A binder to this hemerythrin family protein from Bacillota has to match a largely helical surface of mixed chemistry. Acidic and basic side chains lie close together, next to methionines and aromatic rings, so covering the nonpolar area risks burying charges without partners.

Target sequence: MAIKWNETLAVGVSEIDEQHRGLFDMLSRLLEACNQGKGKETVGSMIDFLEDYAAKHFSSEEKLQIASGYPQYKAHQGMHREYLQNVAGLRAKLEEQGPTLSFVITVNKTVVDWITNHIKKADRELGQHLQSKSK

Starting nanobody (VHH): QVQLVESGGGLVQSGDSLRLSCTASGRTSRILATGWYRQAPGKRRELVADIYNYGAIFYADSVKGRFTISRDNTKDTVYLQMNSLKPEDTAVYYCNARDSSTGENYWGKGTQVTVSS

Co-folded model of the target and the binder:
Amino acid sequence: MAIKWNETLAVGVSEIDEQHRGLFDMLSRLLEACNQGKGKETVGSMIDFLEDYAAKHFSSEEKLQIASGYPQYKAHQGMHREYLQNVAGLRAKLEEQGPTLSFVITVNKTVVDWITNHIKKADRELGQHLQSKSK
Amino acid sequence: QVQLVESGGGLVQSGDSLRLSCTASGRTSRILATGWYRQAPGKRRELVADIYNYGAIFYADSVKGRFTISRDNTKDTVYLQMNSLKPEDTAVYYCNARDSSTGENYWGKGTQVTVSS
């Protein structure tokens, strides 16, 4: 299954959209590694990236929220903390069970599902707020 | 169009360090990520390290802990610090940049790194 950025995922804020494009770029490469039989060798480095990405991307989004007075800041921050807990759980499973093929598939699906839903709901609301302030 | 120019390759001994540079010119404002690939004789080109415009970094397992990627935005330059080099690191190293809107790849001409035992 190909994982590609498309414009229906855009939230209308270039800084946020560029960071989302970067996440999808990396997820596409993990899927490509699985297609080449290298998913087990790659998944640890991918989890490292997902943790680093989350720390930087969520910090960037939350700064925009604070600077713009976004009313739903607390709820949005809570979703970011939930994501970080989920990624920590994936790392714990990797350490416990090792990089099985089924684990690699689970990581890709879990991350893709979460980020797509987050973009379509929470990040679009943020984008609309930010556009109303910058008009 | 983006043009990429690599420098810093050379011949070194096992255990040595090298620092590669990749300078971008042209329409650089649309670069999503810049990174390094390498290709050893008879092997496929493989991703070594990437840095995204927002700062997130990826390393291949084979170089993690030994190589460090960094960026200087004032010079549109990405660096690869390669420490504790091994003969297995011998390859042509290519700079790669990806366009943020199209996903198109831009490639440099490559720089040779040779690590003797």

Numbering is sequential along each chain and follows no antibody scheme. All structures and effects on binding described here are computed, not measured.

Step 1, p.Leu32Glu/p.Tyr52Asp, is expected to reduce affinity relative to the starting design. Binder Leu32 (CDR1) and Tyr52 (CDR2) originally rest against target Gly22 and Asp25, and the tyrosine also reaches target Met26 and Phe49. The variant has no reliable pose, plausibly because two carboxylates near target Asp25 replace packing with repulsion.

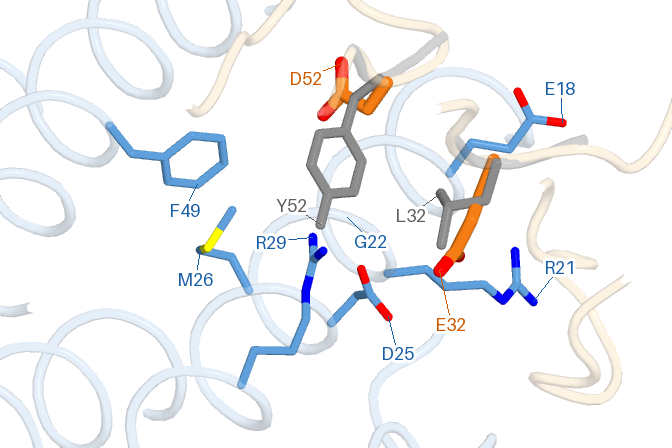
Binder p.Leu32Glu/p.Tyr52Asp laid onto the earlier pose, with old side chains gray, new ones orange, and target residues including Asp25 and Phe49 blue. In every panel, a dashed line is a polar contact in that particular model; a bond that most other predictions lack is treated as absent in the text.

Step 2, p.Tyr52Gly/p.Asn53Pro/p.Ser100Asn, also lowers predicted affinity. Glycine removes the binder's Tyr52 ring, while proline removes the amide that hydrogen-bonds to target Glu18. Both could also reshape CDR2, although the complex cannot be modelled with confidence.

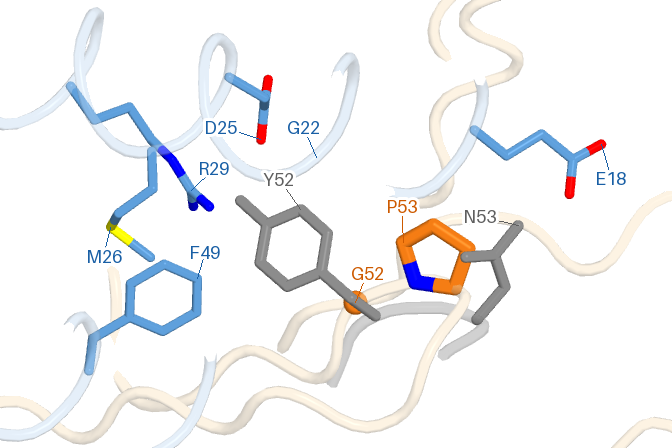
Binder p.Tyr52Gly/p.Asn53Pro on the earlier pose, near target Glu18, Asp25 and Phe49.

Step 3, p.Leu32Tyr/p.Tyr54Phe, is expected to enhance affinity and becomes the best design so far. Binder Tyr32 adds a hydrogen bond to target Asp25 and contact with Glu18. In CDR2, Phe54 keeps target Gln19 and Tyr53 and gains Lys56 and His57. These gains may outweigh lost contacts, including the hydrogen bond from binder Tyr52 to target Asp25.

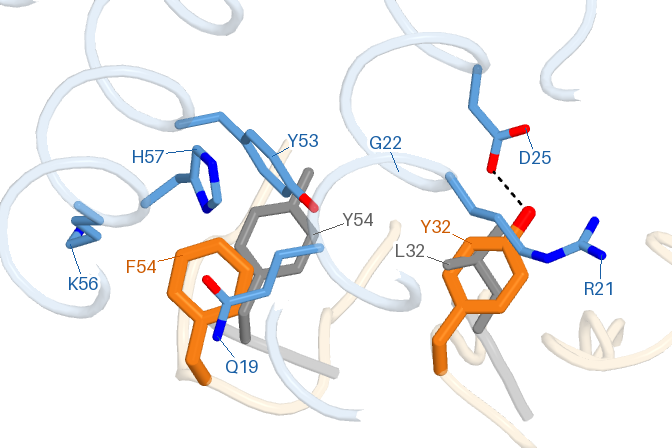
Binder p.Leu32Tyr/p.Tyr54Phe with target Asp25, Tyr53, Lys56 and His57.

In step 4, p.Tyr32Phe/p.Asn53Phe/p.Arg98Lys sharply reduces expected affinity. The mutations delete hydrogen-bonding groups directed at target Asp25 and Glu18, and alter the salt bridge partner of that aspartate, Arg98 in CDR3. With no dependable pose, their separate costs are unclear.

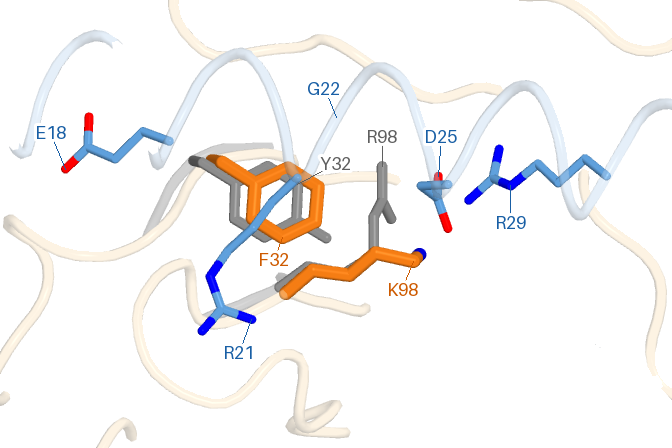
Binder p.Tyr32Phe/p.Arg98Lys with target Glu18, Asp25 and Arg29.

Step 5, p.Ser100Arg/p.Asn105Glu, leaves predicted affinity essentially unchanged and is not kept. In CDR3, Arg100 retains the serine's backbone hydrogen bond to target Arg21 and adds a salt bridge to Glu18, while binder Glu105 makes no steady contact. The added contact does not explain the neutral result.

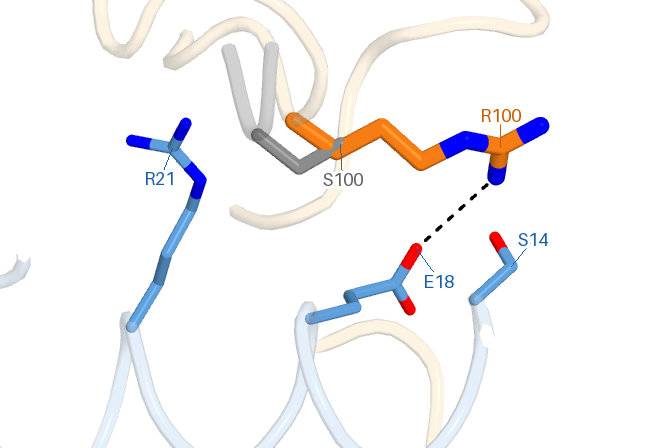
Binder p.Ser100Arg beside target Ser14, Glu18 and Arg21.

With p.Phe58Arg/p.Thr102Ile, step 6 is expected to reduce affinity greatly. Binder Phe58 in CDR2 lies against target Phe49, whereas Thr102 in CDR3 only grazes target Arg21. The variant cannot be placed reliably, and a charge facing an aromatic patch is a plausible cause.

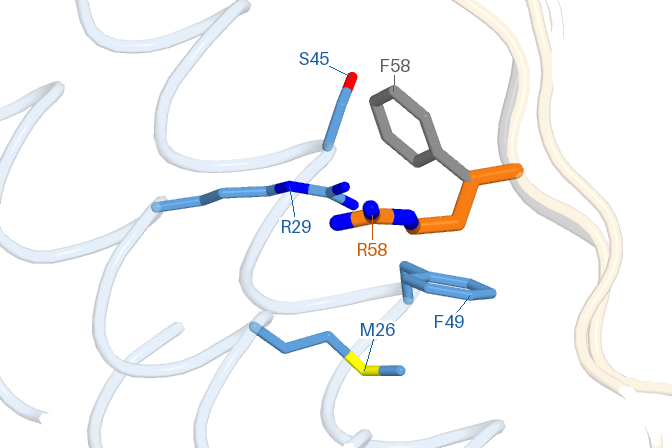
Binder p.Phe58Arg on the earlier pose, near target Met26, Arg29 and Phe49.

Step 7, p.Tyr32Phe/p.Arg98Tyr, brings a large predicted loss of affinity. Target Asp25 loses both the hydroxyl of binder Tyr32 and the countercharge of binder Arg98. No convincing pose emerges, perhaps because covering this carboxylate is costly without them.

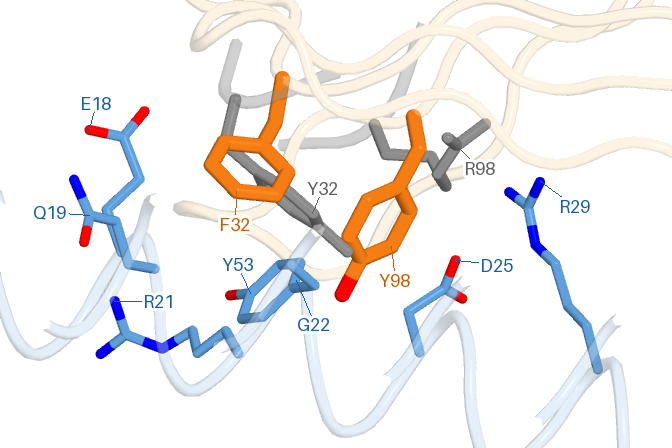
Binder p.Tyr32Phe/p.Arg98Tyr with target Arg21, Asp25 and Arg29.

Step 8, p.Tyr32Leu/p.Ser100Arg/p.Ser101Glu, is expected to enhance affinity, and all three mutations are carried forward. Binder Arg100 forms a salt bridge with target Glu18, and binder Glu101 forms one with target Arg21, which the serine it replaces scarcely reaches. With binder Leu32 restored, Tyr52 regains its hydrogen bond to target Asp25. Since step 5 includes Arg100 without benefit, the gain may depend on the paired charges, the leucine, or both.

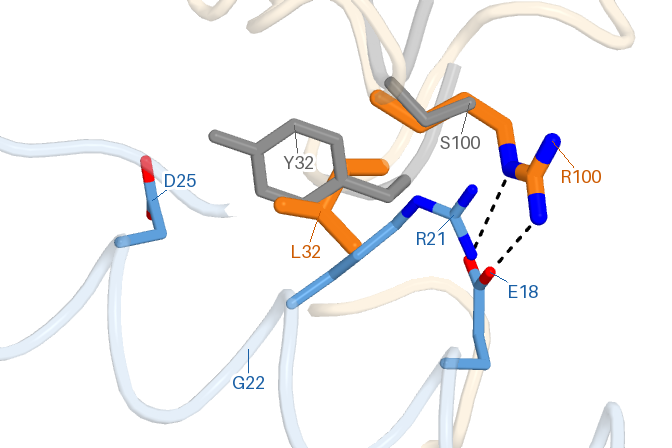
Binder p.Tyr32Leu/p.Ser100Arg near target Glu18, Arg21 and Asp25, with the old binder laid onto the new pose.

After p.Ala56Asn/p.Phe58Leu in step 9, predicted affinity falls. Binder Asn56 in CDR2 touches target Phe49 and Tyr53 as alanine does, but puts a polar amide beside these rings. Binder Leu58 keeps target Phe49 and loses Ser45 and Met46, suggesting that leucine covers this patch less well than a ring.

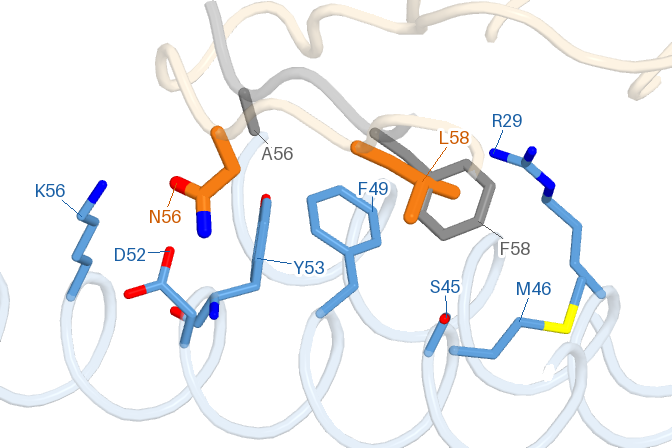
Binder p.Ala56Asn/p.Phe58Leu with target Ser45, Met46, Phe49 and Tyr53.

Step 10, p.Phe54Ser/p.Phe58Tyr, enhances expected affinity and becomes the best design so far. Binder Tyr58 preserves the ring contacts with target Ser45, Met46 and Phe49 and adds a hydrogen bond to Ser45. Binder Ser54 gives up nearly all the packing of phenylalanine, and the salt bridge from binder Asp50 to target Arg29 disappears. A ring at position 54 thus seems dispensable, although neither mutation can be credited alone.

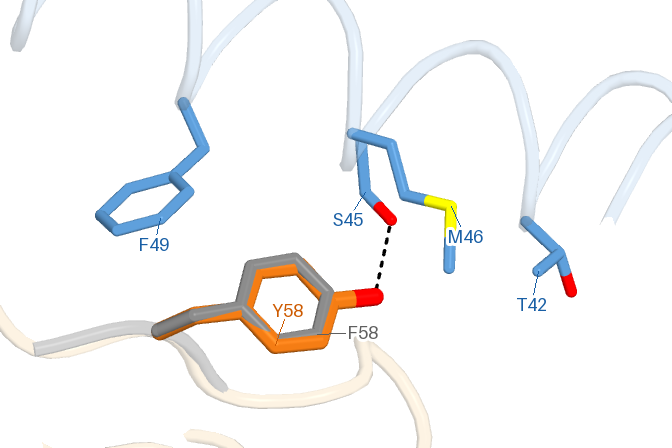
Binder p.Phe58Tyr with target Thr42, Ser45, Met46 and Phe49.

Step 11, p.Tyr52Phe/p.Arg98Glu/p.Arg100Met, is expected to reduce affinity severely. It removes the hydroxyl bonded to target Asp25, puts a like charge in place of that residue's salt bridge partner, and abolishes the ion pair with target Glu18. These combined changes may explain why no pose is trustworthy.

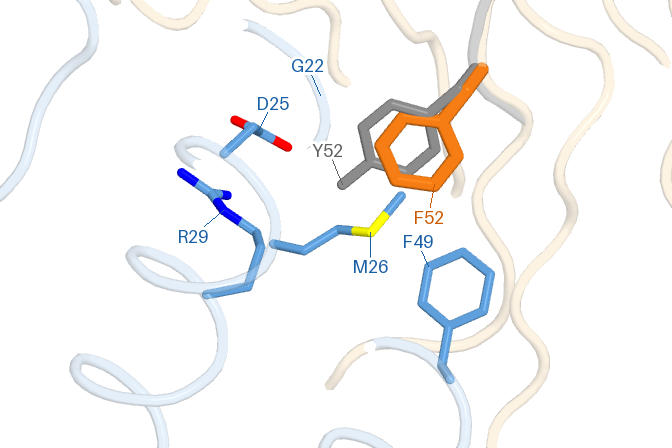
Binder p.Tyr52Phe on the earlier pose, near target Asp25, Met26 and Phe49.

For step 12, p.Ser54Tyr/p.Arg98Lys, the prediction is much weaker binding. Binder Tyr54 contacts target Gln19, and binder Lys98 keeps the salt bridge to target Asp25 but no longer lies against Arg29. These modest changes do not explain so large a drop, though arginine's flat guanidinium group may matter beyond its charge.

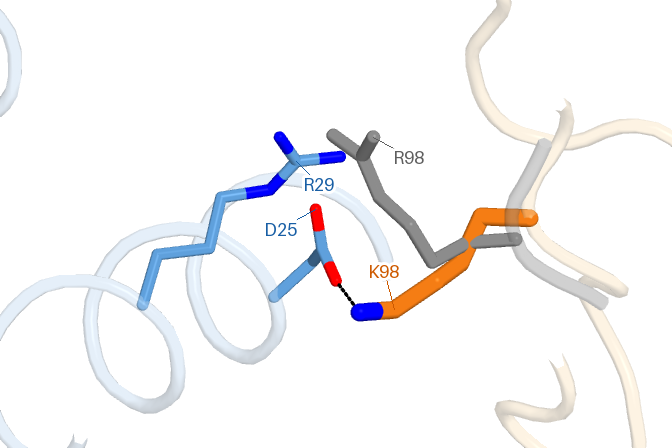
Binder p.Arg98Lys beside target Asp25 and Arg29.

Step 13, p.Tyr58Phe/p.Arg100Ser, is expected to reduce affinity. Binder Phe58 keeps its packing but cannot hydrogen-bond to target Ser45, and binder Ser100 loses the salt bridge to target Glu18 and the backbone bond to Arg21. Polar contacts regained by binder Asp50 and Asp61 apparently do not compensate.

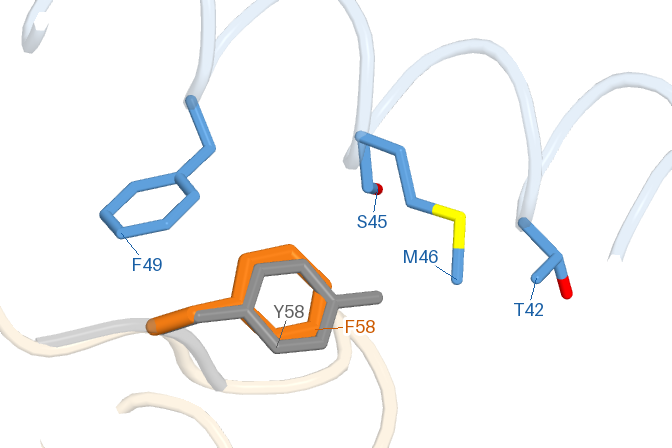
Binder p.Tyr58Phe with target Thr42, Ser45, Met46 and Phe49.

In step 14, p.Leu32Tyr/p.Glu101Asn causes a steep fall in predicted affinity and leaves the pose uncertain. A larger ring replaces the leucine against target Arg21, Gly22 and Asp25, and asparagine cannot sustain the salt bridge to Arg21. Because binder Tyr32 is part of the gain in step 3, the lost charge is the likelier cause, though tyrosine may fit differently here.

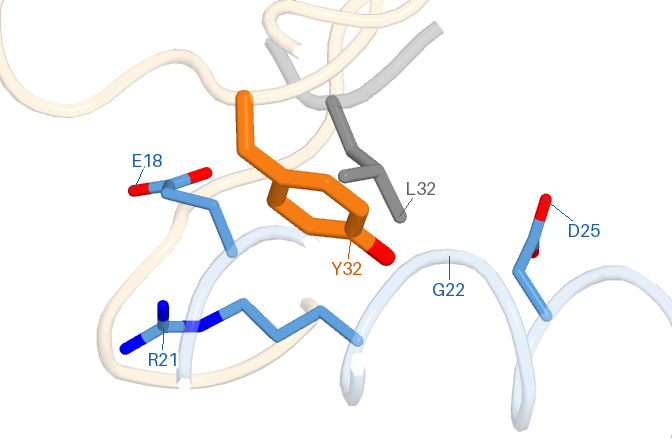
Binder p.Leu32Tyr with target Glu18, Arg21, Gly22 and Asp25.

Step 15, p.Tyr52His/p.Arg100Asn, is expected to reduce affinity strongly. Histidine is probably too short to bond with target Asp25 while covering Met26 and Phe49 as tyrosine does, and asparagine offers no charge to target Glu18. The new contacts cannot be assigned reliably.

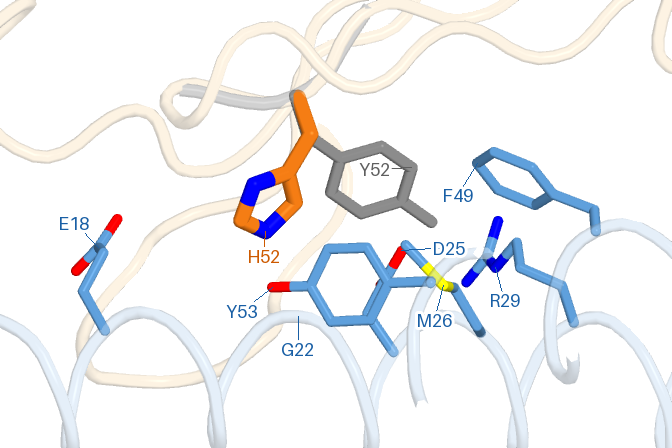
Binder p.Tyr52His on the earlier pose, near target Asp25, Met26 and Phe49.

Step 16, p.Tyr52Met/p.Ile57Ala/p.Thr102Glu, likewise gives far lower predicted affinity, with no credible pose. Methionine lacks the ring and hydroxyl of binder Tyr52, a plausible cause given that binder Ile57 only brushes target Phe49 and the hydrogen bond from binder Thr102 to target Lys4 involves backbone.

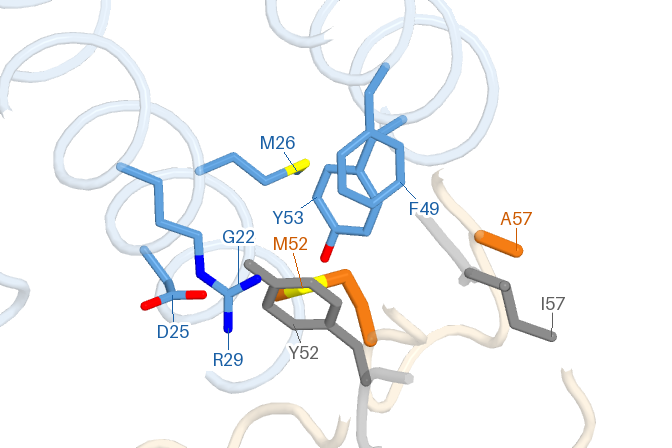
Binder p.Tyr52Met/p.Ile57Ala with target Asp25, Met26, Phe49 and Tyr53.

The best design overall comes from step 10 and differs from the start by p.Tyr54Ser/p.Phe58Tyr/p.Ser100Arg/p.Ser101Glu. Its expected affinity is far higher, and its interface is modelled with moderate confidence.

Final sequence: QVQLVESGGGLVQSGDSLRLSCTASGRTSRILATGWYRQAPGKRRELVADIYNSGAIYYADSVKGRFTISRDNTKDTVYLQMNSLKPEDTAVYYCNARDRETGENYWGKGTQVTVSS

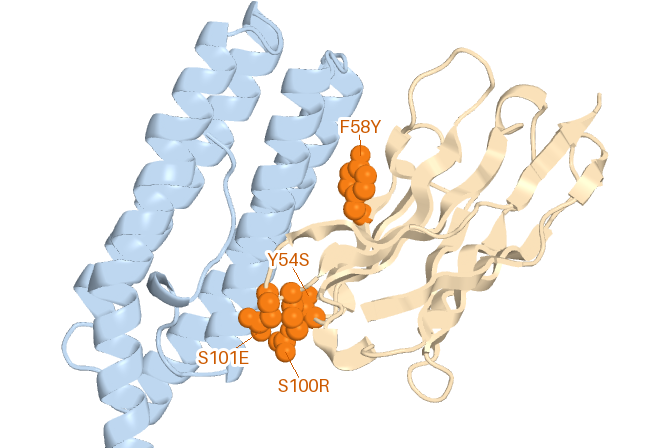
The whole final complex, with the target pale blue, the binder pale orange, and side chains that differ from the start as orange spheres.

The predictions favor aromatic packing from CDR2 and complementary charges from CDR3, although every preference is inferred from mutations made in groups. Binder Tyr52 covers target Gly22, Met26 and Phe49 while hydrogen-bonding to Asp25, and binder Tyr58 covers target Met46 and Phe49 while hydrogen-bonding to Ser45. Binder Arg98, Arg100 and Glu101 pair with target Asp25, Glu18 and Arg21, respectively. Nonpolar Leu32 and Ala56 complete the binder's packing, and a small serine suffices at position 54. The predictions disfavor designs that replace binder Tyr52 or Arg98, even conservatively, remove the ring at 58, strip the charges from 100 or 101, or bring acidic side chains near target Asp25.